Designing a small helical binder for phosphoglycolate phosphatase

A protein surface that mixes lysines and carboxylates with a few hydrophobic side chains poses an awkward chemical problem. Water already satisfies its polar groups, so a binder has to compensate for each one it buries. That was the problem at this site on phosphoglycolate phosphatase, and the starting point was a 73-residue minibinder. All structures and binding outcomes here were computed, and none was measured.

The target sequence: MKFKAVLFDLDGTLVNSLIDIADSINKVLQGNQLPTHSYEVINNFIGSGLRVLVTKALPETHRNEENIEKHFQAMMLNYRDNCTNKTIVYDGITELLEQLKSRNIKMAILSNKADELTKKIGLTLFPDYFEIVMGLKSEATKKPNPAAAIEISNDLGFSVEEILYVGDSDIDMQTARNANMYAVGVTWGYRPKEELLAEGAQSIINHPLDLLELL

The starting binder: MDEEEFELWLRRFREAMGRLRDRVSPAEHRSFRRELERELRRGADGEEVLRELLAAAGMSEEEFEAFMAEVRR

Folding the sequences together gives this model.
Amino acid sequence: MKFKAVLFDLDGTLVNSLIDIADSINKVLQGNQLPTHSYEVINNFIGSGLRVLVTKALPETHRNEENIEKHFQAMMLNYRDNCTNKTIVYDGITELLEQLKSRNIKMAILSNKADELTKKIGLTLFPDYFEIVMGLKSEATKKPNPAAAIEISNDLGFSVEEILYVGDSDIDMQTARNANMYAVGVTWGYRPKEELLAEGAQSIINHPLDLLELL
Amino acid sequence: MDEEEFELWLRRFREAMGRLRDRVSPAEHRSFRRELERELRRGADGEEVLRELLAAAGMSEEEFEAFMAEVRR
Repeated sequence: MKFKAVLFDLDGTLVNSLIDIADSINKVLQGNQLPTHSYEVINNFIGSGLRVLVTKALPETHRNEENIEKHFQAMMLNYRDNCTNKTIVYDGITELLEQLKSRNIKMAILSNKADELTKKIGLTLFPDYFEIVMGLKSEATKKPNPAAAIEISNDLGFSVEEILYVGDSDIDMQTARNANMYAVGVTWGYRPKEELLAEGAQSIINHPLDLLELL
Repeated sequence: MDEEEFELWLRRFREAMGRLRDRVSPAEHRSFRRELERELRRGADGEEVLRELLAAAGMSEEEFEAFMAEVRR
């Protein structure tokens, strides 16, 4: 057996969090009398953390640091209370996690979502599956910086070559490459297959259970 | 962190989770405990980790501060 662990992105890979994120930012924007966005537009803002999402959601004329901070704080307040309301597990994920667990393959989550929110979503929606659930603790270590992925490798006790990195975005493929982990791109998430391949996906899978063929 | 401090924070975690027993399943409890142990072994600040995990488990900030005031005694 070549691979001993799987490191998963959260949003767009394990869970579809689009509706909860979009409803929260649009409520903040509407409360400040600013233009709201469709789910399709907000989908394009996901992946680099909520501060970046808030920045992109604001009109360009409102993107000064003071305004970004104000709206980010409002977003965090609203989203913390609502981050599990309409967030759903992608079809096939639970069966995949059961199969990985039965094969003694260790599992971790790594996300650019704030660490508190990542733990809330990951630990409550996937109890007893993940050895490590890690979100963003410092802007300096944000993906595609490999530092957090390498930290997970060390904490699990496996070399980076023994880890599959599974994600749905260019950021995930870049992180896997930077950490020297095997990059698996998934097609059911937020970004198109062509972007994943261009950024170095070594395998593309169309359904969660397809991952088992790489083990 | 030394073993005595590790066990202190683990005990505080167990006490807090006892207050949350109607809000947290046994499987969730094990997941939060495992994550607490990992963070503590990495040298994370015990109070910060406890606050983060108990918030994720559904404890309000007010509940957390009251709990900490009680156990700091």

The first candidate changed arginine 38 to valine in the binder's second helix. The arginine had formed a salt bridge with the target's Asp155 and rested against Ile132, though it also lay near Lys119 and Lys137. Computed binding went down sharply, and the starting design stayed. The model found no reliable placement for the variant, perhaps because a short, uncharged valine could not replace the salt bridge.

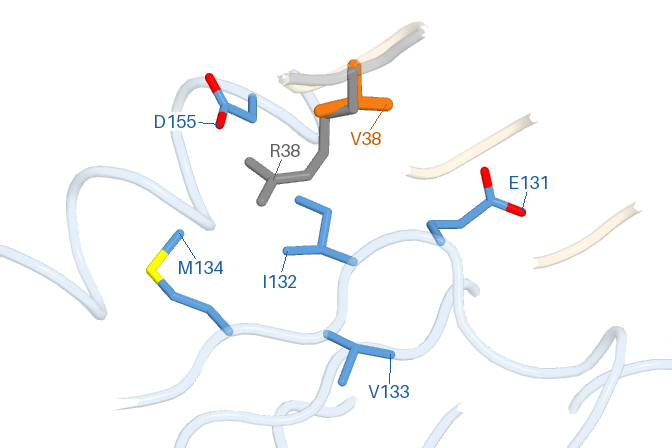
Arginine 38 to valine, overlaid on the earlier pose, with the old side chain gray, the new one orange, and target residues including Ile132 and Asp155 blue. Here and below, any dashes link polar atoms that lie close in one sampled model; some don't hold up in repeat predictions, and the text doesn't count them.

The next candidate combined arginine 34 to glutamate and glutamate 39 to alanine, in the second helix, with glutamate 52 to alanine in the third. Arg34 had paired with the target's Asp128, Glu39 had paired with Lys119 and Lys137, and Glu52 had touched Asp115 and Glu116. Both glutamates had sat near the negative charge of Asp115. Predicted affinity was far higher, and this became the best design so far.

The binder shifted. Its Ala52 lay against Lys119, Ala39 had no lasting contact, and Glu34 sat near the like-charged Asp128. Binder Glu28 gained bonds to the target's Lys120 and Thr124, while Ser31 moved its hydrogen bond from the backbone of Asp128 to that of Leu123. Less repulsion around Asp115 may have helped, but no single mutation could be credited.

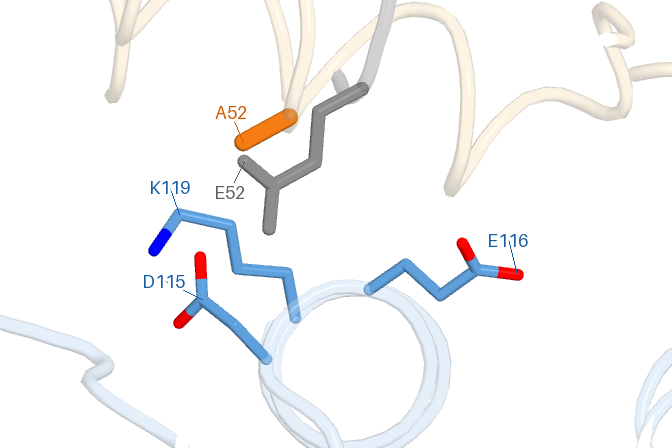
Glutamate 52 to alanine, with target residues Asp115, Glu116 and Lys119.

On that background came glutamate 35 to tyrosine, at a second-helix position that had touched the target's Leu123. The mutation was predicted to be very helpful and was carried forward. The tyrosine nestled against Lys119, Leu123, Ile132 and Val133 and hydrogen-bonded to the Val133 backbone. Its ring probably covered the nonpolar patch while its hydroxyl satisfied a polar group at the edge.

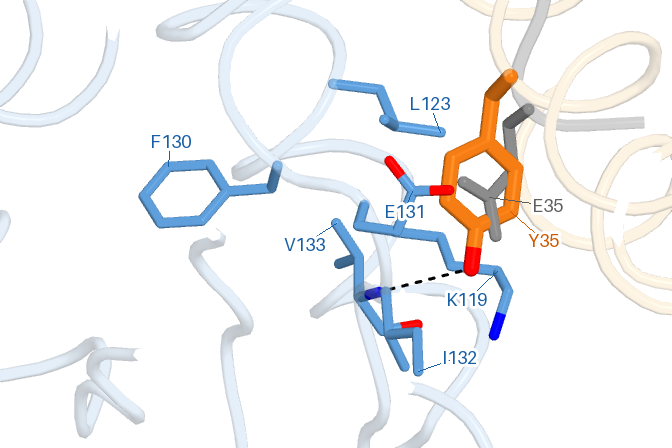
Glutamate 35 to tyrosine, among target residues including Lys119, Leu123, Ile132 and Val133.

Histidine 29 to tyrosine altered a second-helix residue that had made no consistent contact with the target. Computed binding was essentially unchanged, and the histidine was retained. The tyrosine found no partner either, which suggested that this position lay outside the interface.

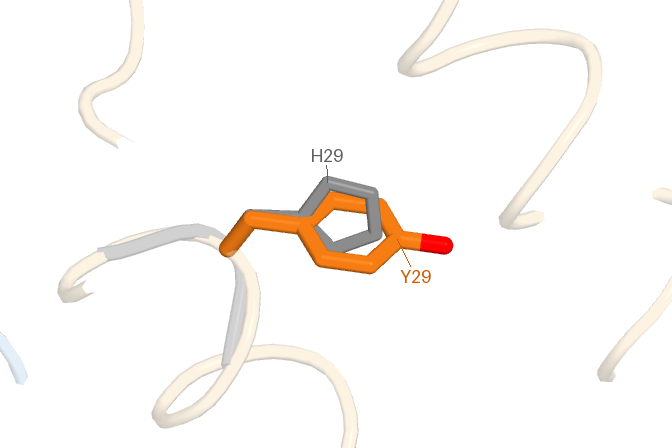
Histidine 29 to tyrosine, with no target residue near enough to draw.

Another candidate took tyrosine 35 to tryptophan, replacing the ring that had spanned the target's Lys119, Leu123, Ile132 and Val133. By the model, it was much less likely to bind, so tyrosine stayed. Tryptophan still touched Lys119 and Leu123 and bonded to the backbone of Phe130 and Glu131, but it lost Ile132 and Val133. The binder's Arg38 and Arg42 also gave up contacts. The larger ring apparently fitted the patch less well and disturbed its neighbors.

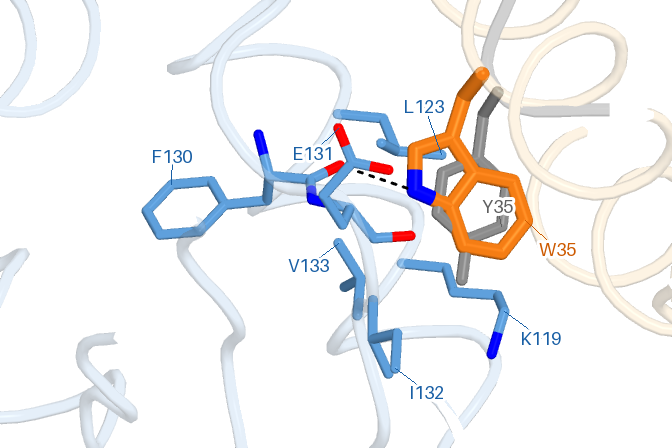
Tyrosine 35 to tryptophan, with target Lys119, Leu123 and Phe130 through Val133.

Serine 31 to leucine came next, one helical turn away. The serine had hydrogen-bonded to the backbone of the target's Leu123 and touched Pro127. Predicted affinity was much lower, and the mutation was dropped. The binder moved to a different surface, where Leu31 met the target's Leu18, Ile19 and Tyr39. A bulkier side chain without a hydroxyl probably could not sustain the original close approach.

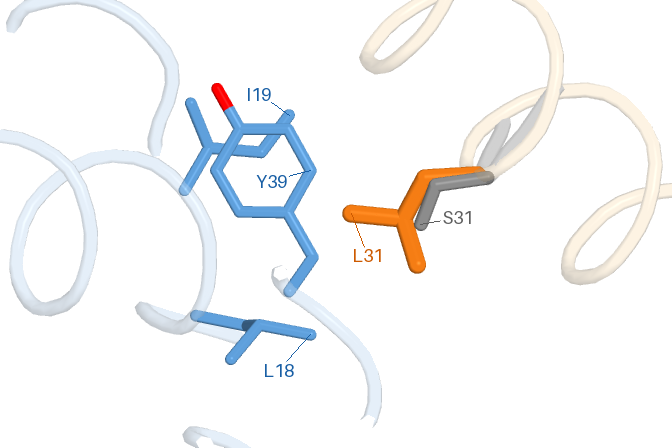
Serine 31 to leucine, with the old binder overlaid on the new pose beside target Leu18, Ile19 and Tyr39.

One candidate joined leucine 10 to phenylalanine, serine 31 to leucine and phenylalanine 32 to leucine. Leu10, in the first helix, had lacked a regular target partner. Ser31 had contacted Leu123 and Pro127, and Phe32 had leaned on Lys120 and Leu123. The combination was predicted to be very harmful and was set aside. No dependable bound structure emerged. The serine mutation might have sufficed, given its effect alone, so the other two could not be judged.

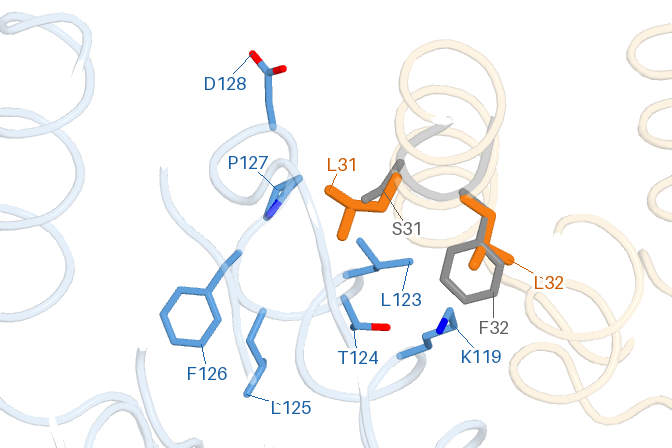
Serine 31 to leucine and phenylalanine 32 to leucine, overlaid on the earlier pose near target Lys119 and Leu123 through Asp128.

Alanine 39 to glutamine revisited a second-helix position where alanine had made no stable contact. Computed binding went up, making this the best design so far. The glutamine hydrogen-bonded to the backbone of the target's Glu131, and binder Arg42 gained packing against Asp155. The longer, neutral side chain seemed to reach a polar partner without adding charge to an already charged neighborhood.

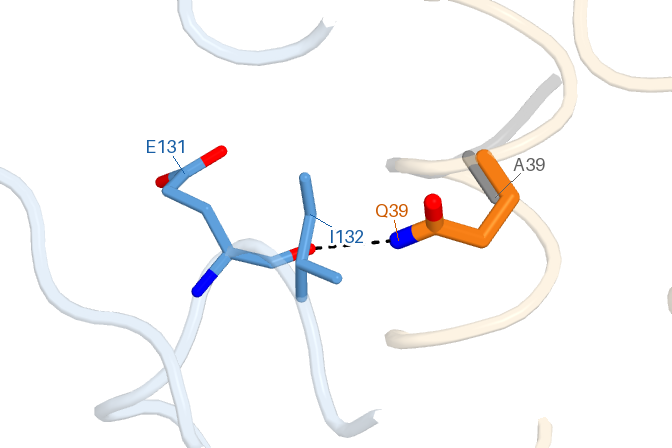
Alanine 39 to glutamine, with target residues Glu131 and Ile132.

The following candidate changed glutamate 28 to histidine, near the start of the second helix. The glutamate had formed a salt bridge with the target's Lys120 and both touched and hydrogen-bonded to Thr124. The model made this variant far less likely to bind, and it was discarded. Histidine kept only the packing on Thr124, and the binder's Ser31, Phe32 and Arg42 lost contacts too. The carboxylate had probably anchored this end of the helix.

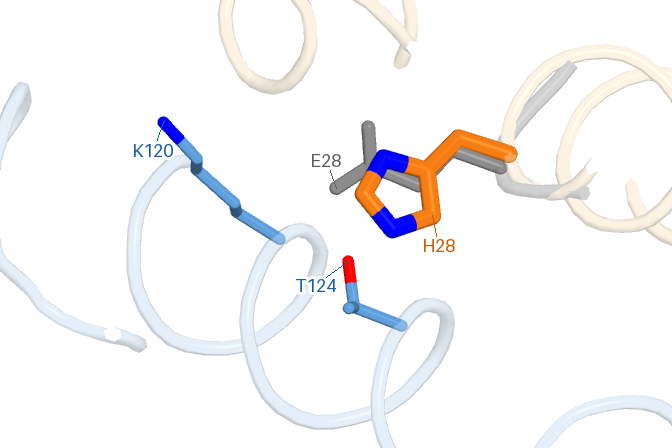
Glutamate 28 to histidine, with target residues Lys120 and Thr124.

Serine 31 to arginine again replaced the small residue beside the target's Leu123 backbone and Pro127. Predicted affinity was lower, so serine remained. Arginine touched Pro127 and Thr124 and bonded to the Thr124 backbone instead, while the binder's Glu28 and Phe32 lost some packing. As with leucine, the likely trouble was extra bulk together with loss of the bond to Leu123.

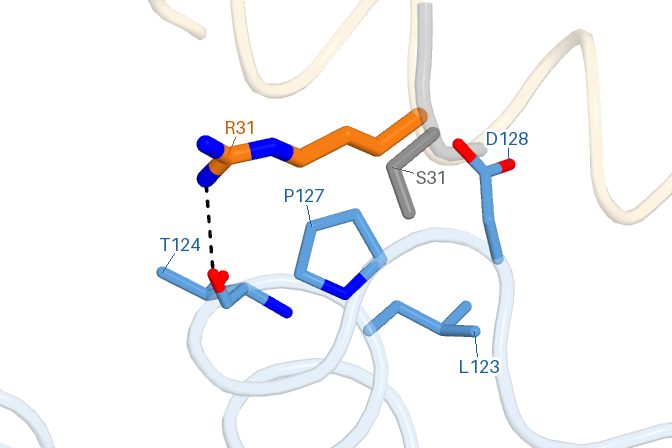
Serine 31 to arginine, with target Leu123, Thr124, Pro127 and Asp128.

At the adjacent position, phenylalanine 32 to valine replaced a ring that had rested on the target's Lys120 and Leu123. Computed binding fell steeply, and the phenylalanine was kept. The model could not settle on a bound arrangement. Valine was presumably too short to cover the leucine and the hydrocarbon stem of the lysine, and its branched shape may also have suited the helix less well.

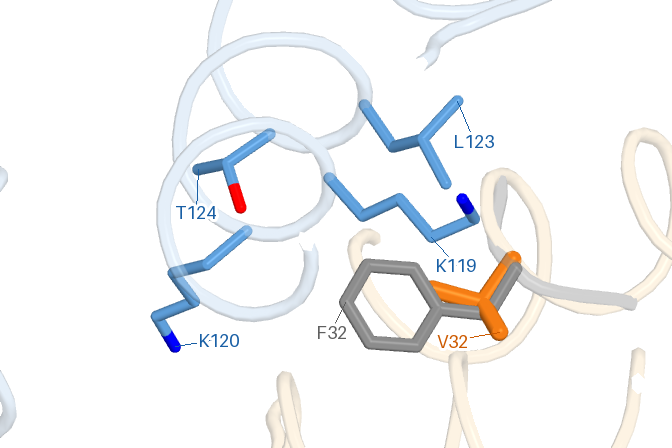
Phenylalanine 32 to valine, overlaid on the earlier pose with target Lys119, Lys120, Leu123 and Thr124.

Glutamine 39 to arginine, arginine 42 to alanine and alanine 56 to serine were then tried together. Gln39 had bonded to the target's Glu131 backbone. Arg42, a turn further along, had engaged both the backbone and the charge of Glu131 and touched Ile132 and Asp155. Ala56, in the third helix, had sat against Glu116, Lys119 and Lys120. This set was predicted to be strongly harmful and was not adopted.

In the shifted complex, neither Arg39 nor Ala42 held a steady contact, Ser56 met the target's Ala147, and binder Tyr35 lost its packing on Val133. Removing the bonds around Glu131 was a plausible cause, although the three effects could not be separated.

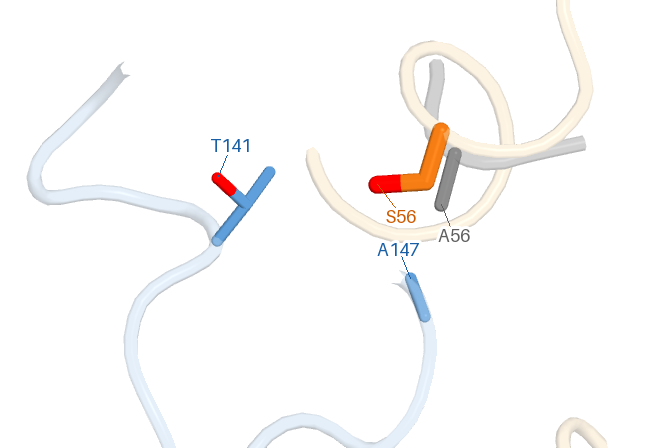
Alanine 56 to serine, with the old binder overlaid on the new pose near target Thr141 and Ala147.

Glutamate 34 to asparagine changed the second-helix carboxylate that had lain near the target's Asp128. Predicted affinity stayed about level, and the best design so far kept its glutamate. Asparagine exchanged the like-charge encounter for a hydrogen bond to Asp128. The contacts did not explain why that brought no gain.

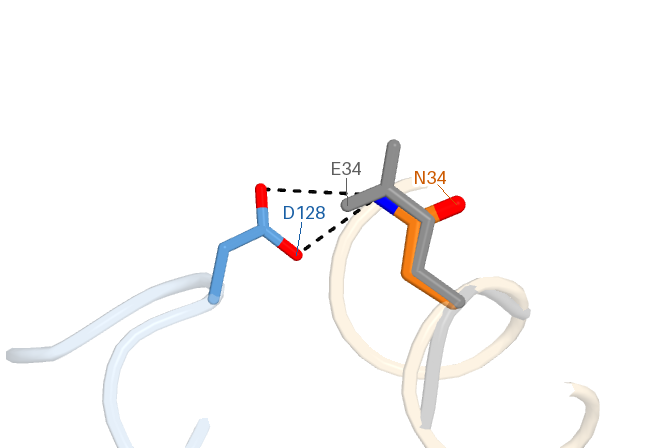
Glutamate 34 to asparagine, with target residue Asp128.

A further candidate combined serine 31 to leucine with two third-helix mutations, leucine 54 to phenylalanine and alanine 55 to arginine. Ser31 had engaged the target's Leu123 and Pro127, Leu54 had made no persistent contact, and Ala55 had only grazed Glu116. Computed binding dropped a long way, and none of the three was kept. There was no trustworthy placement to inspect. Leucine at position 31 was again a suspect, leaving the roles of the others unknown.

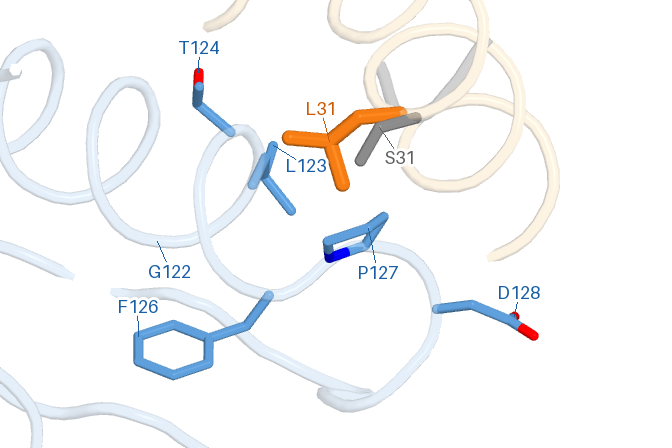
Serine 31 to leucine, overlaid on the earlier pose near target residues including Leu123, Thr124 and Pro127.

Alanine 56 to glutamate replaced the third-helix methyl group tucked against the target's Glu116, Lys119 and Lys120. This candidate was much less likely to bind, by the model, and alanine stayed. No convincing complex was predicted. Despite the nearby lysines, glutamate may have been too large for the space, or may have been repelled by Glu116.

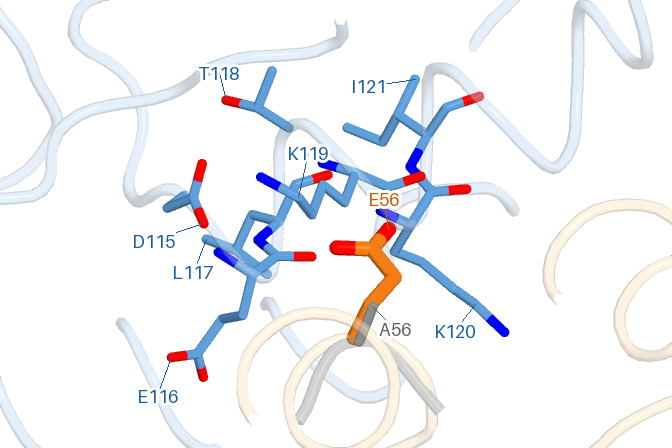
Alanine 56 to glutamate, overlaid on the earlier pose with target Asp115 through Ile121.

The best design overall therefore carried five mutations: arginine 34 to glutamate, glutamate 35 to tyrosine, glutamate 39 to glutamine by way of alanine, and glutamate 52 to alanine. Its predicted affinity was far higher than that of the starting binder, and its interface was modelled with confidence.

The final binder: MDEEEFELWLRRFREAMGRLRDRVSPAEHRSFREYLERQLRRGADGEEVLRALLAAAGMSEEEFEAFMAEVRR

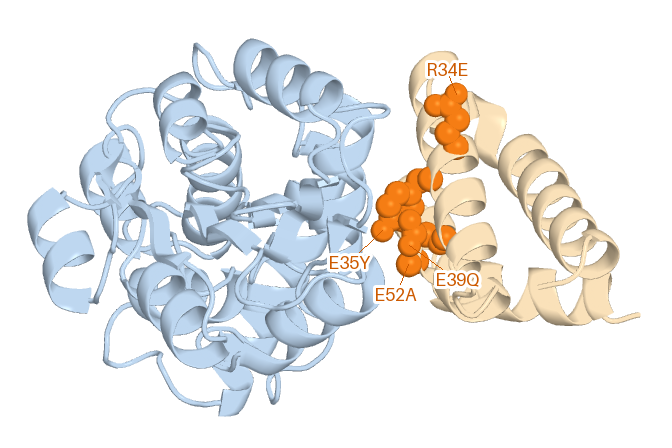
The whole final complex, with the target pale blue, the binder pale orange, and side chains that differ from the start as orange spheres.

The predictions favored a binder whose second helix carried most of the interface. At its center were two aromatic residues, Phe32 against the target's Lys120 and Leu123, and Tyr35 across the nonpolar patch with a hydrogen bond to the Val133 backbone. Polar groups flanked them. At one end, the binder's acidic Glu28 met Lys120 and Thr124, and its small Ser31 bonded to the Leu123 backbone. At the other, its neutral Gln39 reached the Glu131 backbone, while its long, positive Arg38 and Arg42 paired with Asp128 and Glu131, respectively. The third helix approached the target's Lys119 with small alanines at positions 52 and 56.

The predictions argued against leucine or arginine at binder position 31, valine at 32 or 38, tryptophan at 35, histidine at 28 and glutamate at 56. More tentatively, they favored keeping carboxylates away from the target's Asp115. Binder positions 29 and 34 each tolerated the one substitution tested there alone.